Side-chain replacements in a minibinder against a polyketide cyclase family protein

The starting design was a 69-residue minibinder that laid two helices against a methionine-rich surface of its target, a polyketide cyclase / dehydrase and lipid transport protein (possibly one domain of it) from the FCB group. All structures and binding effects were computed rather than measured.

Target sequence: MNIRKELIINANIDKAWQVLGHDFAGAYKWASVVNHSESRGGSLNGSSCGERGCDIAGMGKTREKLIKYSDADHLLSYTVPQGMPSMVRYATNTWQLLPLNDPNKSKLVMEMNVTLGGFMGIIMQPMMKMMMGKMAKVTTDDFKYYVETGRPSEAKIKAAKKYKG

Starting binder sequence: DDDDEEEAALFRALKKYLEEIAKALKKAGDDESAAEMEEFMSKVTDFHREFNDDDDDDDDALRRFRRRQ

Predicted starting complex, target first:
Amino acid sequence: MNIRKELIINANIDKAWQVLGHDFAGAYKWASVVNHSESRGGSLNGSSCGERGCDIAGMGKTREKLIKYSDADHLLSYTVPQGMPSMVRYATNTWQLLPLNDPNKSKLVMEMNVTLGGFMGIIMQPMMKMMMGKMAKVTTDDFKYYVETGRPSEAKIKAAKKYKG
Amino acid sequence: DDDDEEEAALFRALKKYLEEIAKALKKAGDDESAAEMEEFMSKVTDFHREFNDDDDDDDDALRRFRRRQ
Repeated sequence: MNIRKELIINANIDKAWQVLGHDFAGAYKWASVVNHSESRGGSLNGSSCGERGCDIAGMGKTREKLIKYSDADHLLSYTVPQGMPSMVRYATNTWQLLPLNDPNKSKLVMEMNVTLGGFMGIIMQPMMKMMMGKMAKVTTDDFKYYVETGRPSEAKIKAAKKYKG
Repeated sequence: DDDDEEEAALFRALKKYLEEIAKALKKAGDDESAAEMEEFMSKVTDFHREFNDDDDDDDDALRRFRRRQ
């Protein structure tokens, strides 16, 4: 199962990368689906942390471990070793920023790959794909808004008010 | 967006589909699989409610607050 989103970000690639890569553990500042996030230590290829813990709205707590990180390529990829539903065998999420001819713009590419297992995986795949597609759209839209304006999106403000944890 | 109605209809159809399968699993005596599916459905329902334009008491307060700034 694969989900891919591509967006034009009306901001310089290094500004966008400060949010996405340098502040990997700070996703709670902009992602409405992430109620809280924090570093769980470590590092990969110079990253600020190697693993983050997240509190995902409606889904609970996850652990997300970097498996690729490159400041030069503006690329990161992580797995989710804890917090996924039991039918999920393996999940990766890859984010990359690509330069455009306009230095005040960049292209965001986000790609999820999820392997489901067993008969339950087959039965639940349509719902899982719909839910993860929605999470991907909301999260990439939130990223674009935050990088372009310096402020959390309306969806993030609304989600933060519901979260008192 | 225009896709919100289609997404809501798809969610309702998929939810009904999985609920019927959970019933069939219970009838067949596979309580473990039925419980797993029900737990997944509960989490997905909570997520869907959170990130769709459902009734939210704070919306009106937020709109009034923004108008006063």

The binder's first helix covered target I123, P126, M127 and M130. Its second ran from target M120 past M124 and M131 towards V33 and A57. Each design was made from, and compared with, the parent sequence, meaning the best design up to that point.

For M37L, the model expected binding to rise. The methionine had touched target M120 and M124, whereas leucine kept only M124, and binder F40 lost target P85. These contacts did not explain the gain, although leucine, being less flexible, may cost less to fix in place. M37L was carried forward.

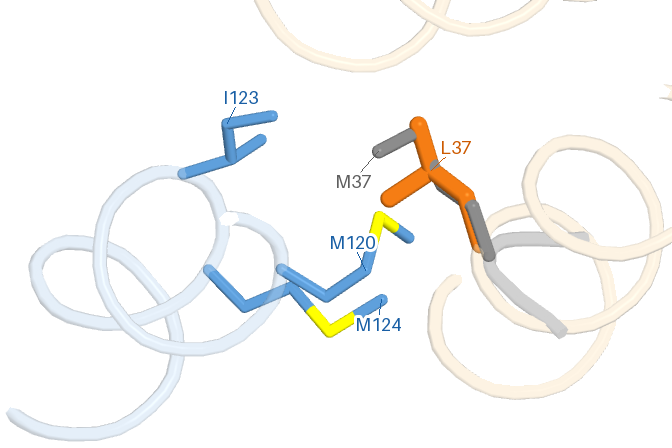
M37L beside target M120, I123 and M124, with the old side chain gray, the new one orange and target residues blue. Each close-up shows one of several predicted models, with close polar atoms joined by dashes; the description keeps to bonds found in a majority of the models.

Relative to the parent sequence, the design carrying L14E/S33N showed essentially no change in predicted affinity. In the first helix, E14 kept target P126 and M130 but lost M127; in the second, N33 met target M120 as serine had. Neither replacement was kept.

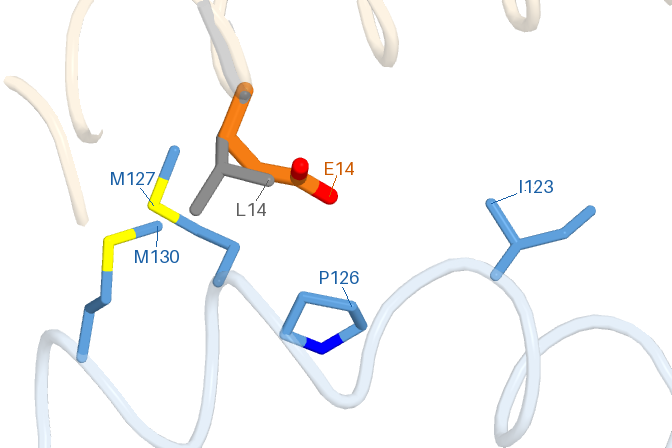
L14E with target I123, P126, M127 and M130.

M41I/K43R was predicted to make the binder stick more tightly. Binder position 41 had no steady target contact before or after. K43 had only grazed target G58 and M59, whereas arginine hydrogen-bonded to the M59 backbone, and binder L37 gained target M120 and I123. The new bond plausibly helped, but neither replacement was tested alone. Both entered the parent sequence.

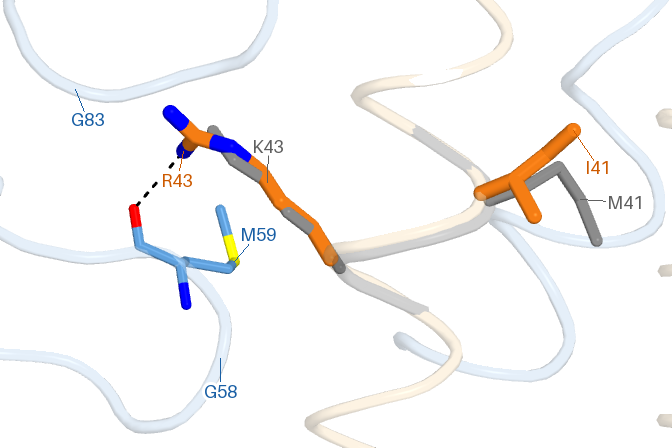
M41I/K43R with target G58, M59 and G83.

Under L14E/F51A, modelled binding was worse. E14 kept leucine's nonpolar neighbours, but binder E7, L10 and F11 lost target M130. Late in the second helix, alanine exchanged the ring's contacts with target S32, V33, A57 and V138 for K134. Either change could have been responsible, and the pair was discarded.

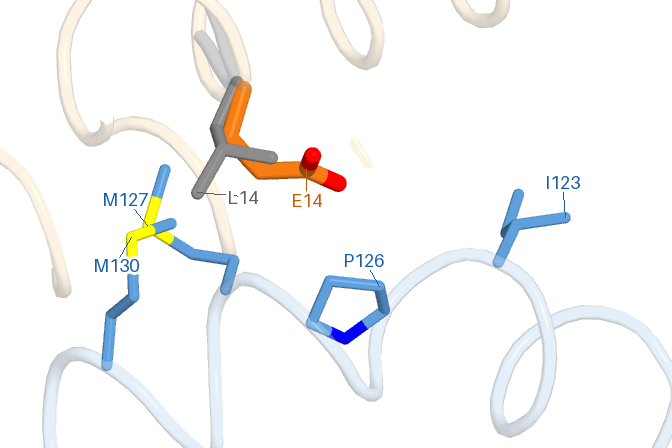
L14E among target I123, P126, M127 and M130.

With H48F/F51A, binding was expected to rise. H48 had scarcely reached target M131, whereas phenylalanine lay against M130, M131 and K134. A51 again touched only target K134. An aromatic ring at 48 probably suited the methionines and the lysine's aliphatic stem, although its contribution was not isolated. Both replacements were retained.

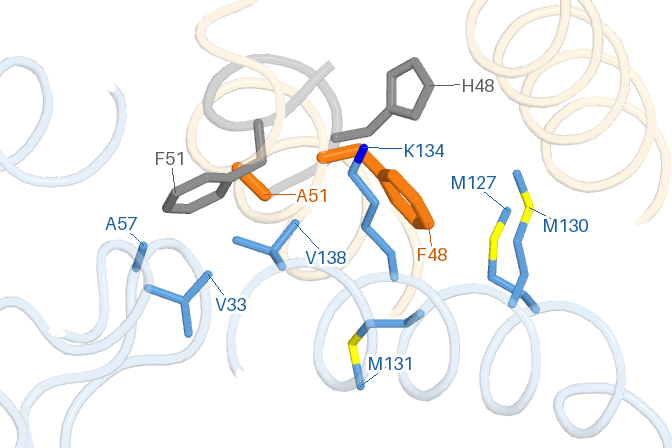
H48F/F51A with target V33, A57, M127, M130, M131, K134 and V138.

Against this new parent sequence, F40Y/F48E showed a large loss of predicted affinity. F40 had sat among target P85, M124, M127 and M128; tyrosine instead met M87, M120 and M124. E48 formed a salt bridge with target K134 but gave up M130 and M131. Added polarity at either site may have disrupted nonpolar packing.

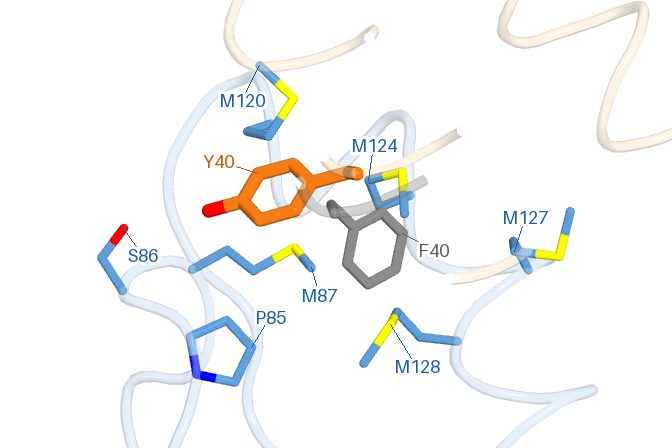
F40Y with target P85, S86, M87, M120, M124, M127 and M128.

E50K left the binder sticking about as before in the model. Lysine touched target A57 just as glutamate had, suggesting that charge mattered little beside this loop. The parent sequence stayed unchanged.

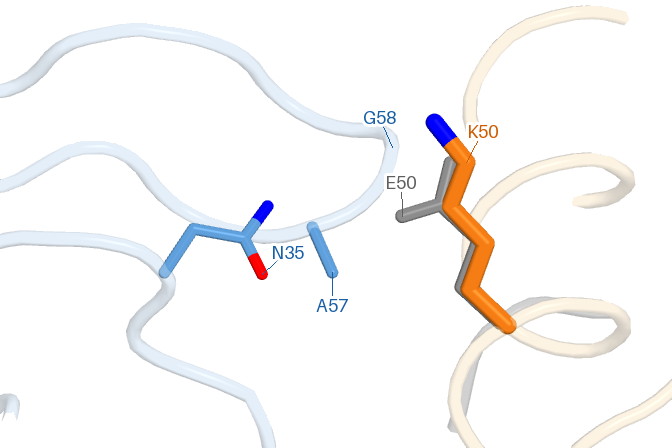
E50K near target N35, A57 and G58.

Under V44A, computed binding was essentially unaffected. Alanine still reached target M127 and M131, and binder F40 gained M131, perhaps compensating for the smaller side chain. Valine was kept.

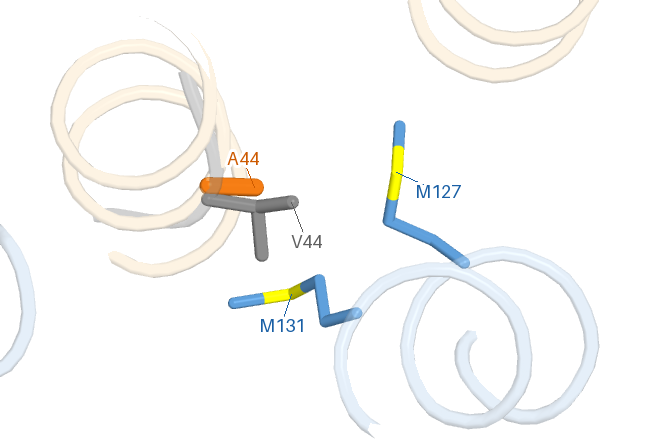
V44A beside target M127 and M131.

For L14E alone, the model expected binding to fall sharply. Glutamate remained against target P126, M127 and M130, but binder E7 lost target M130 and K134, and binder F11 lost M130. Burying a carboxylate on a nonpolar patch was probably costly. The cost seemed to depend on context, since L14E had been tolerated alongside S33N in an earlier parent sequence.

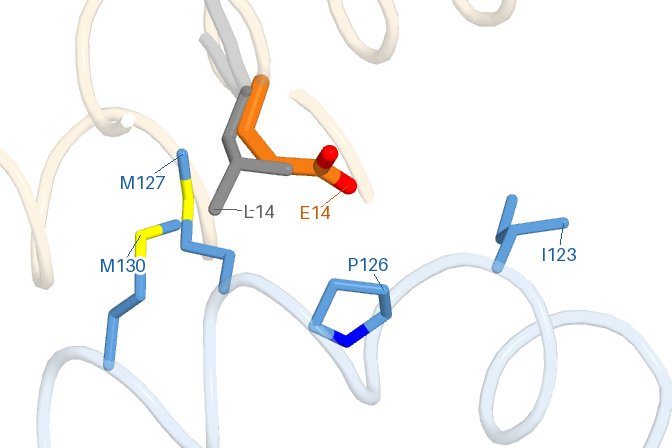
L14E against target I123, P126, M127 and M130.

Compared with the parent sequence, D4R/L14E showed a loss of predicted affinity. Binder position 4 made no lasting target contact with either side chain. E14 again occupied leucine's site while binder E7, L10 and F11 parted from target M130, which pointed to the glutamate as the likelier cause.

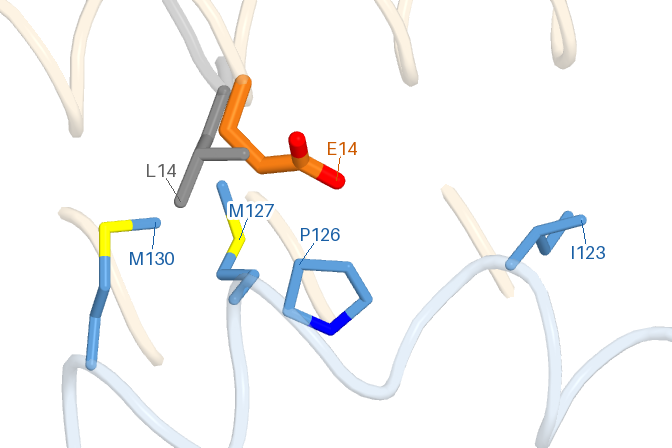
L14E beside target I123, P126, M127 and M130.

L10E/F48L was predicted to make the binder hold far less tightly. E10 still touched target M130, now with a charged group, and L48 kept target K134 but no longer reached M130 or M131. Both changes plausibly weakened the nonpolar cover over these methionines, in unknown proportions.

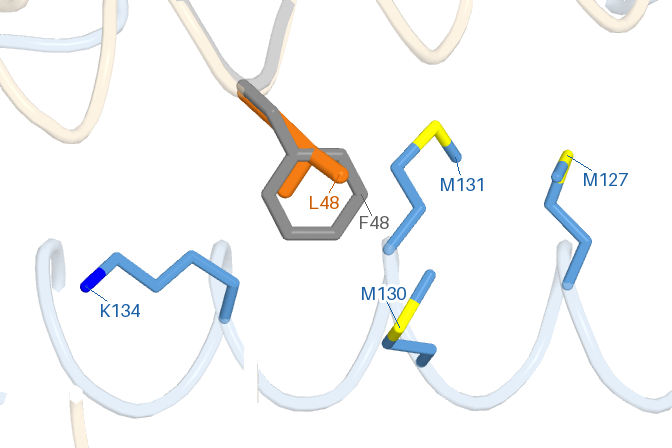
F48L with target M127, M130, M131 and K134.

Under L37K, modelled binding was far worse. Leucine had rested against target M120 and M124, but the variant could not be placed reliably, so its contacts were unknown. A charge was presumably ill suited to a site between methionines.

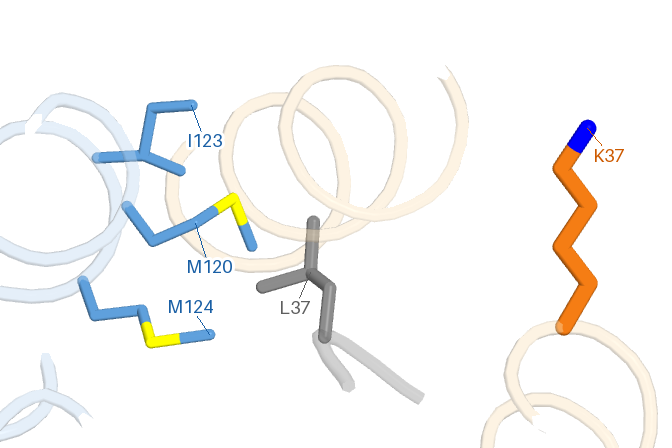
L37K, laid onto the earlier design's pose, with target M120, I123 and M124.

For S33N alone, binding was expected to hold. Asparagine preserved serine's contact with target M120, although binder L37 lost that residue. Either small polar side chain appeared acceptable at this end of the interface, and serine stayed.

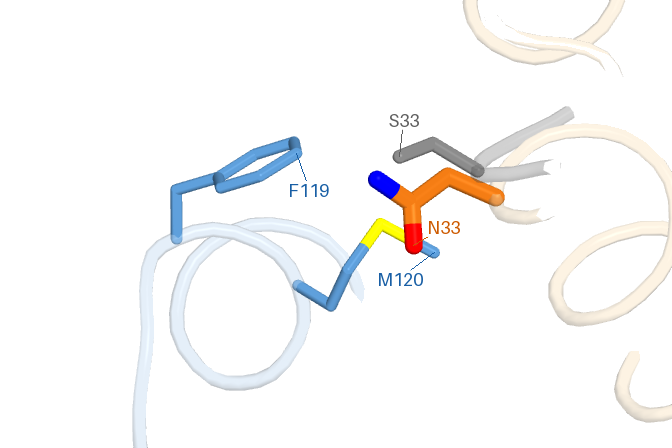
S33N near target F119 and M120.

The design carrying L14Y/L18F had much lower predicted affinity than the parent sequence. Y14 kept target P126 and M130 but lost M127, while F18 added target M124 to I123 and M127. The rings may have been too bulky for the first helix to seat well, though neither was tested separately.

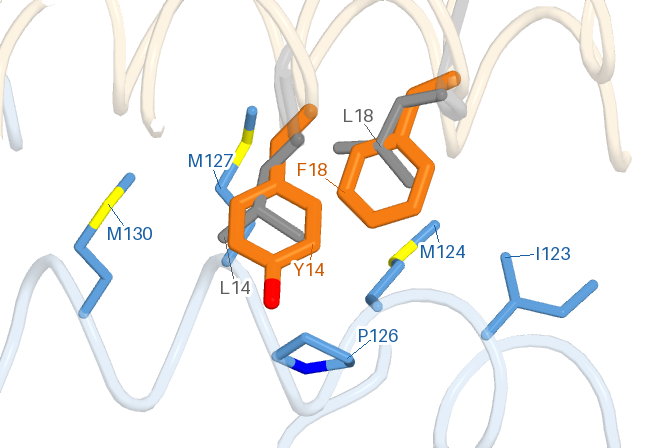
L14Y/L18F with target I123, M124, P126, M127 and M130.

D55H was predicted to leave the binder's grip much as it was. The aspartate, in a loop beyond the second helix, had only brushed target K162, and histidine found no consistent partner, so little seemed to be at stake. It was not adopted.

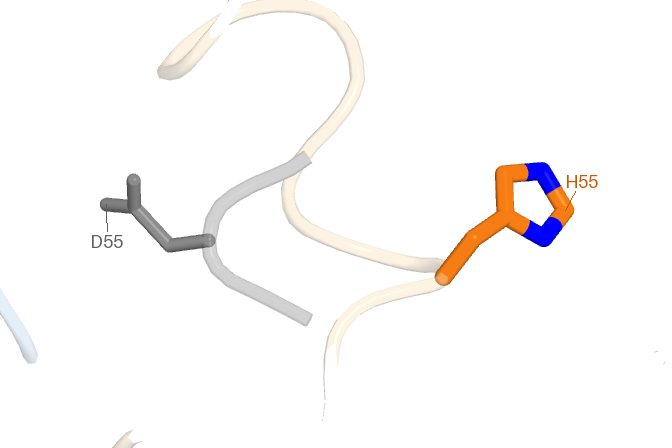
D55H, with the old binder laid onto the new pose and no target residue close enough to draw.

Under F11I/E50N, computed binding was far worse. F11 had pressed against target M127 and M130, which the smaller isoleucine hardly reached. Binder position 50 went from resting on target A57 to skimming A57, G58 and K162. Contact had thus thinned on both helices.

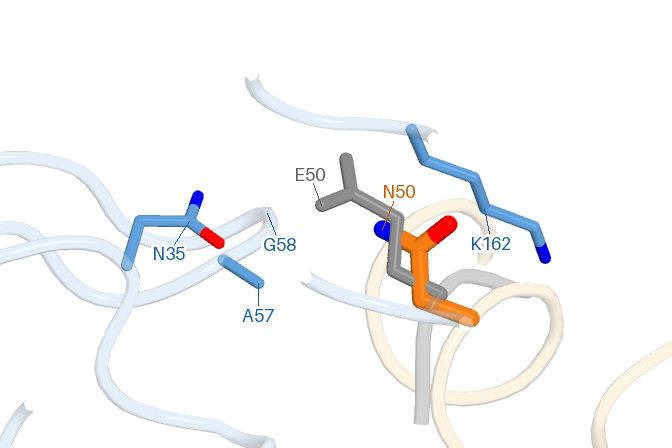
E50N with target N35, A57, G58 and K162.

For E50N alone, the model expected binding to hold. Asparagine kept the contact with target A57, and the parent sequence stood. This implicated F11I, alone or in combination, in the preceding loss, probably through removal of the ring from the methionines.

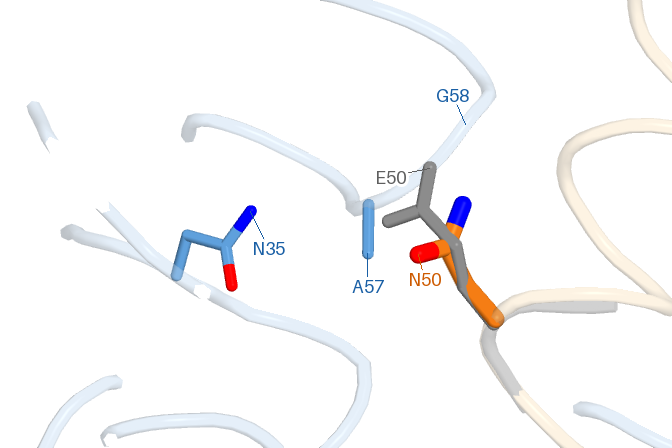
E50N near target N35, A57 and G58.

Relative to the parent sequence, E7L/L37F showed a large loss of predicted affinity. E7 had touched target M130 and formed a salt bridge with K134, and L37 had met target M120 and M124. No dependable pose emerged for the variant, so loss of the salt bridge and crowding at 37 remained conjectures.

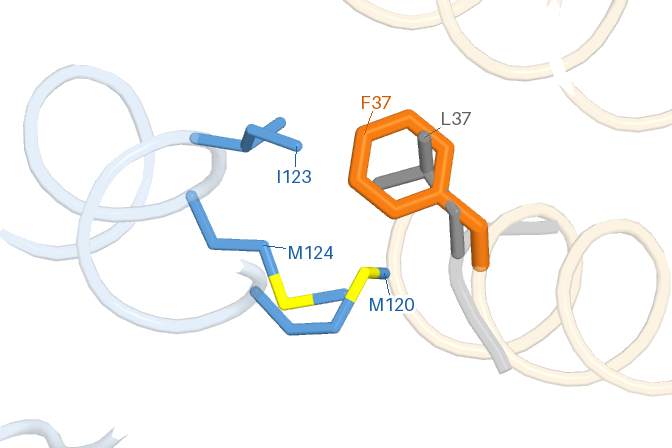
L37F, laid onto the earlier design's pose, with target M120, I123 and M124.

E36H/A51R made the binder stick far less tightly in the model. H36 lost glutamate's hydrogen bond to target S86 and its contact with M120, only grazing M124. R51 left target K134 to hydrogen-bond with S32, and binder N52 lost its bond to target K134. The new bond apparently did not repay these losses, though neither replacement could be singled out.

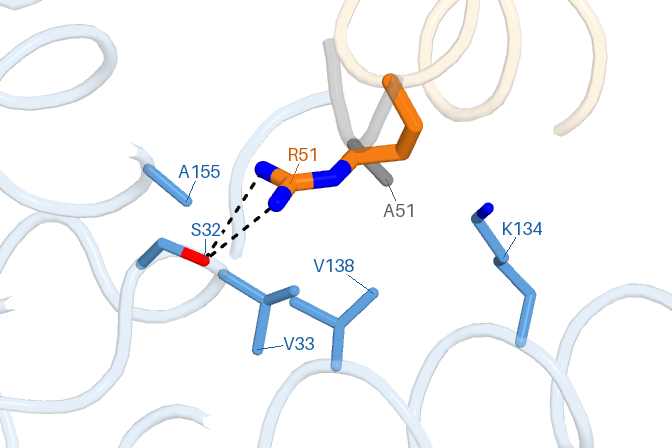
A51R with target S32, V33, K134, V138 and A155.

The best design overall carried M37L/M41I/K43R/H48F/F51A. It was predicted to bind far better than the starting design, with a confidently modelled interface.

Its sequence was: DDDDEEEAALFRALKKYLEEIAKALKKAGDDESAAELEEFISRVTDFFREANDDDDDDDDALRRFRRRQ

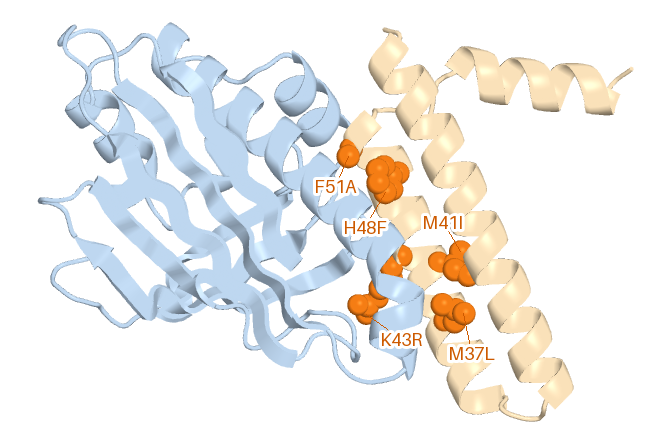
The whole final complex, with the target pale blue, the binder pale orange and side chains that differ from the start as orange spheres.

Taken together, the predictions favored a well-fitted nonpolar face over the target's helical stretch from M120 to M135. On the binder, this meant F11, L14 and L18 in the first helix, flanked by L10, Y17 and I21, and leucine at 37 with phenylalanines at 40, 47 and 48 in the second. Support for binder positions 17, 21 and 47 came from contacts alone, and for 10, 11, 18, 40 and 48 from paired replacements. Around this core, the favored design placed binder E7 against target K134, binder E36 against target S86 and binder R43 beside target M59, with a small side chain at 51.

Binder positions 33, 44, 50 and 55 tolerated the replacements tried. The predictions disfavored lysine at 37 and, in most backgrounds, glutamate at 14. They also disfavored combinations that added polarity to the core, enlarged its leucines to aromatics, shrank F11 or F48, or removed the polar contacts of E7 or E36.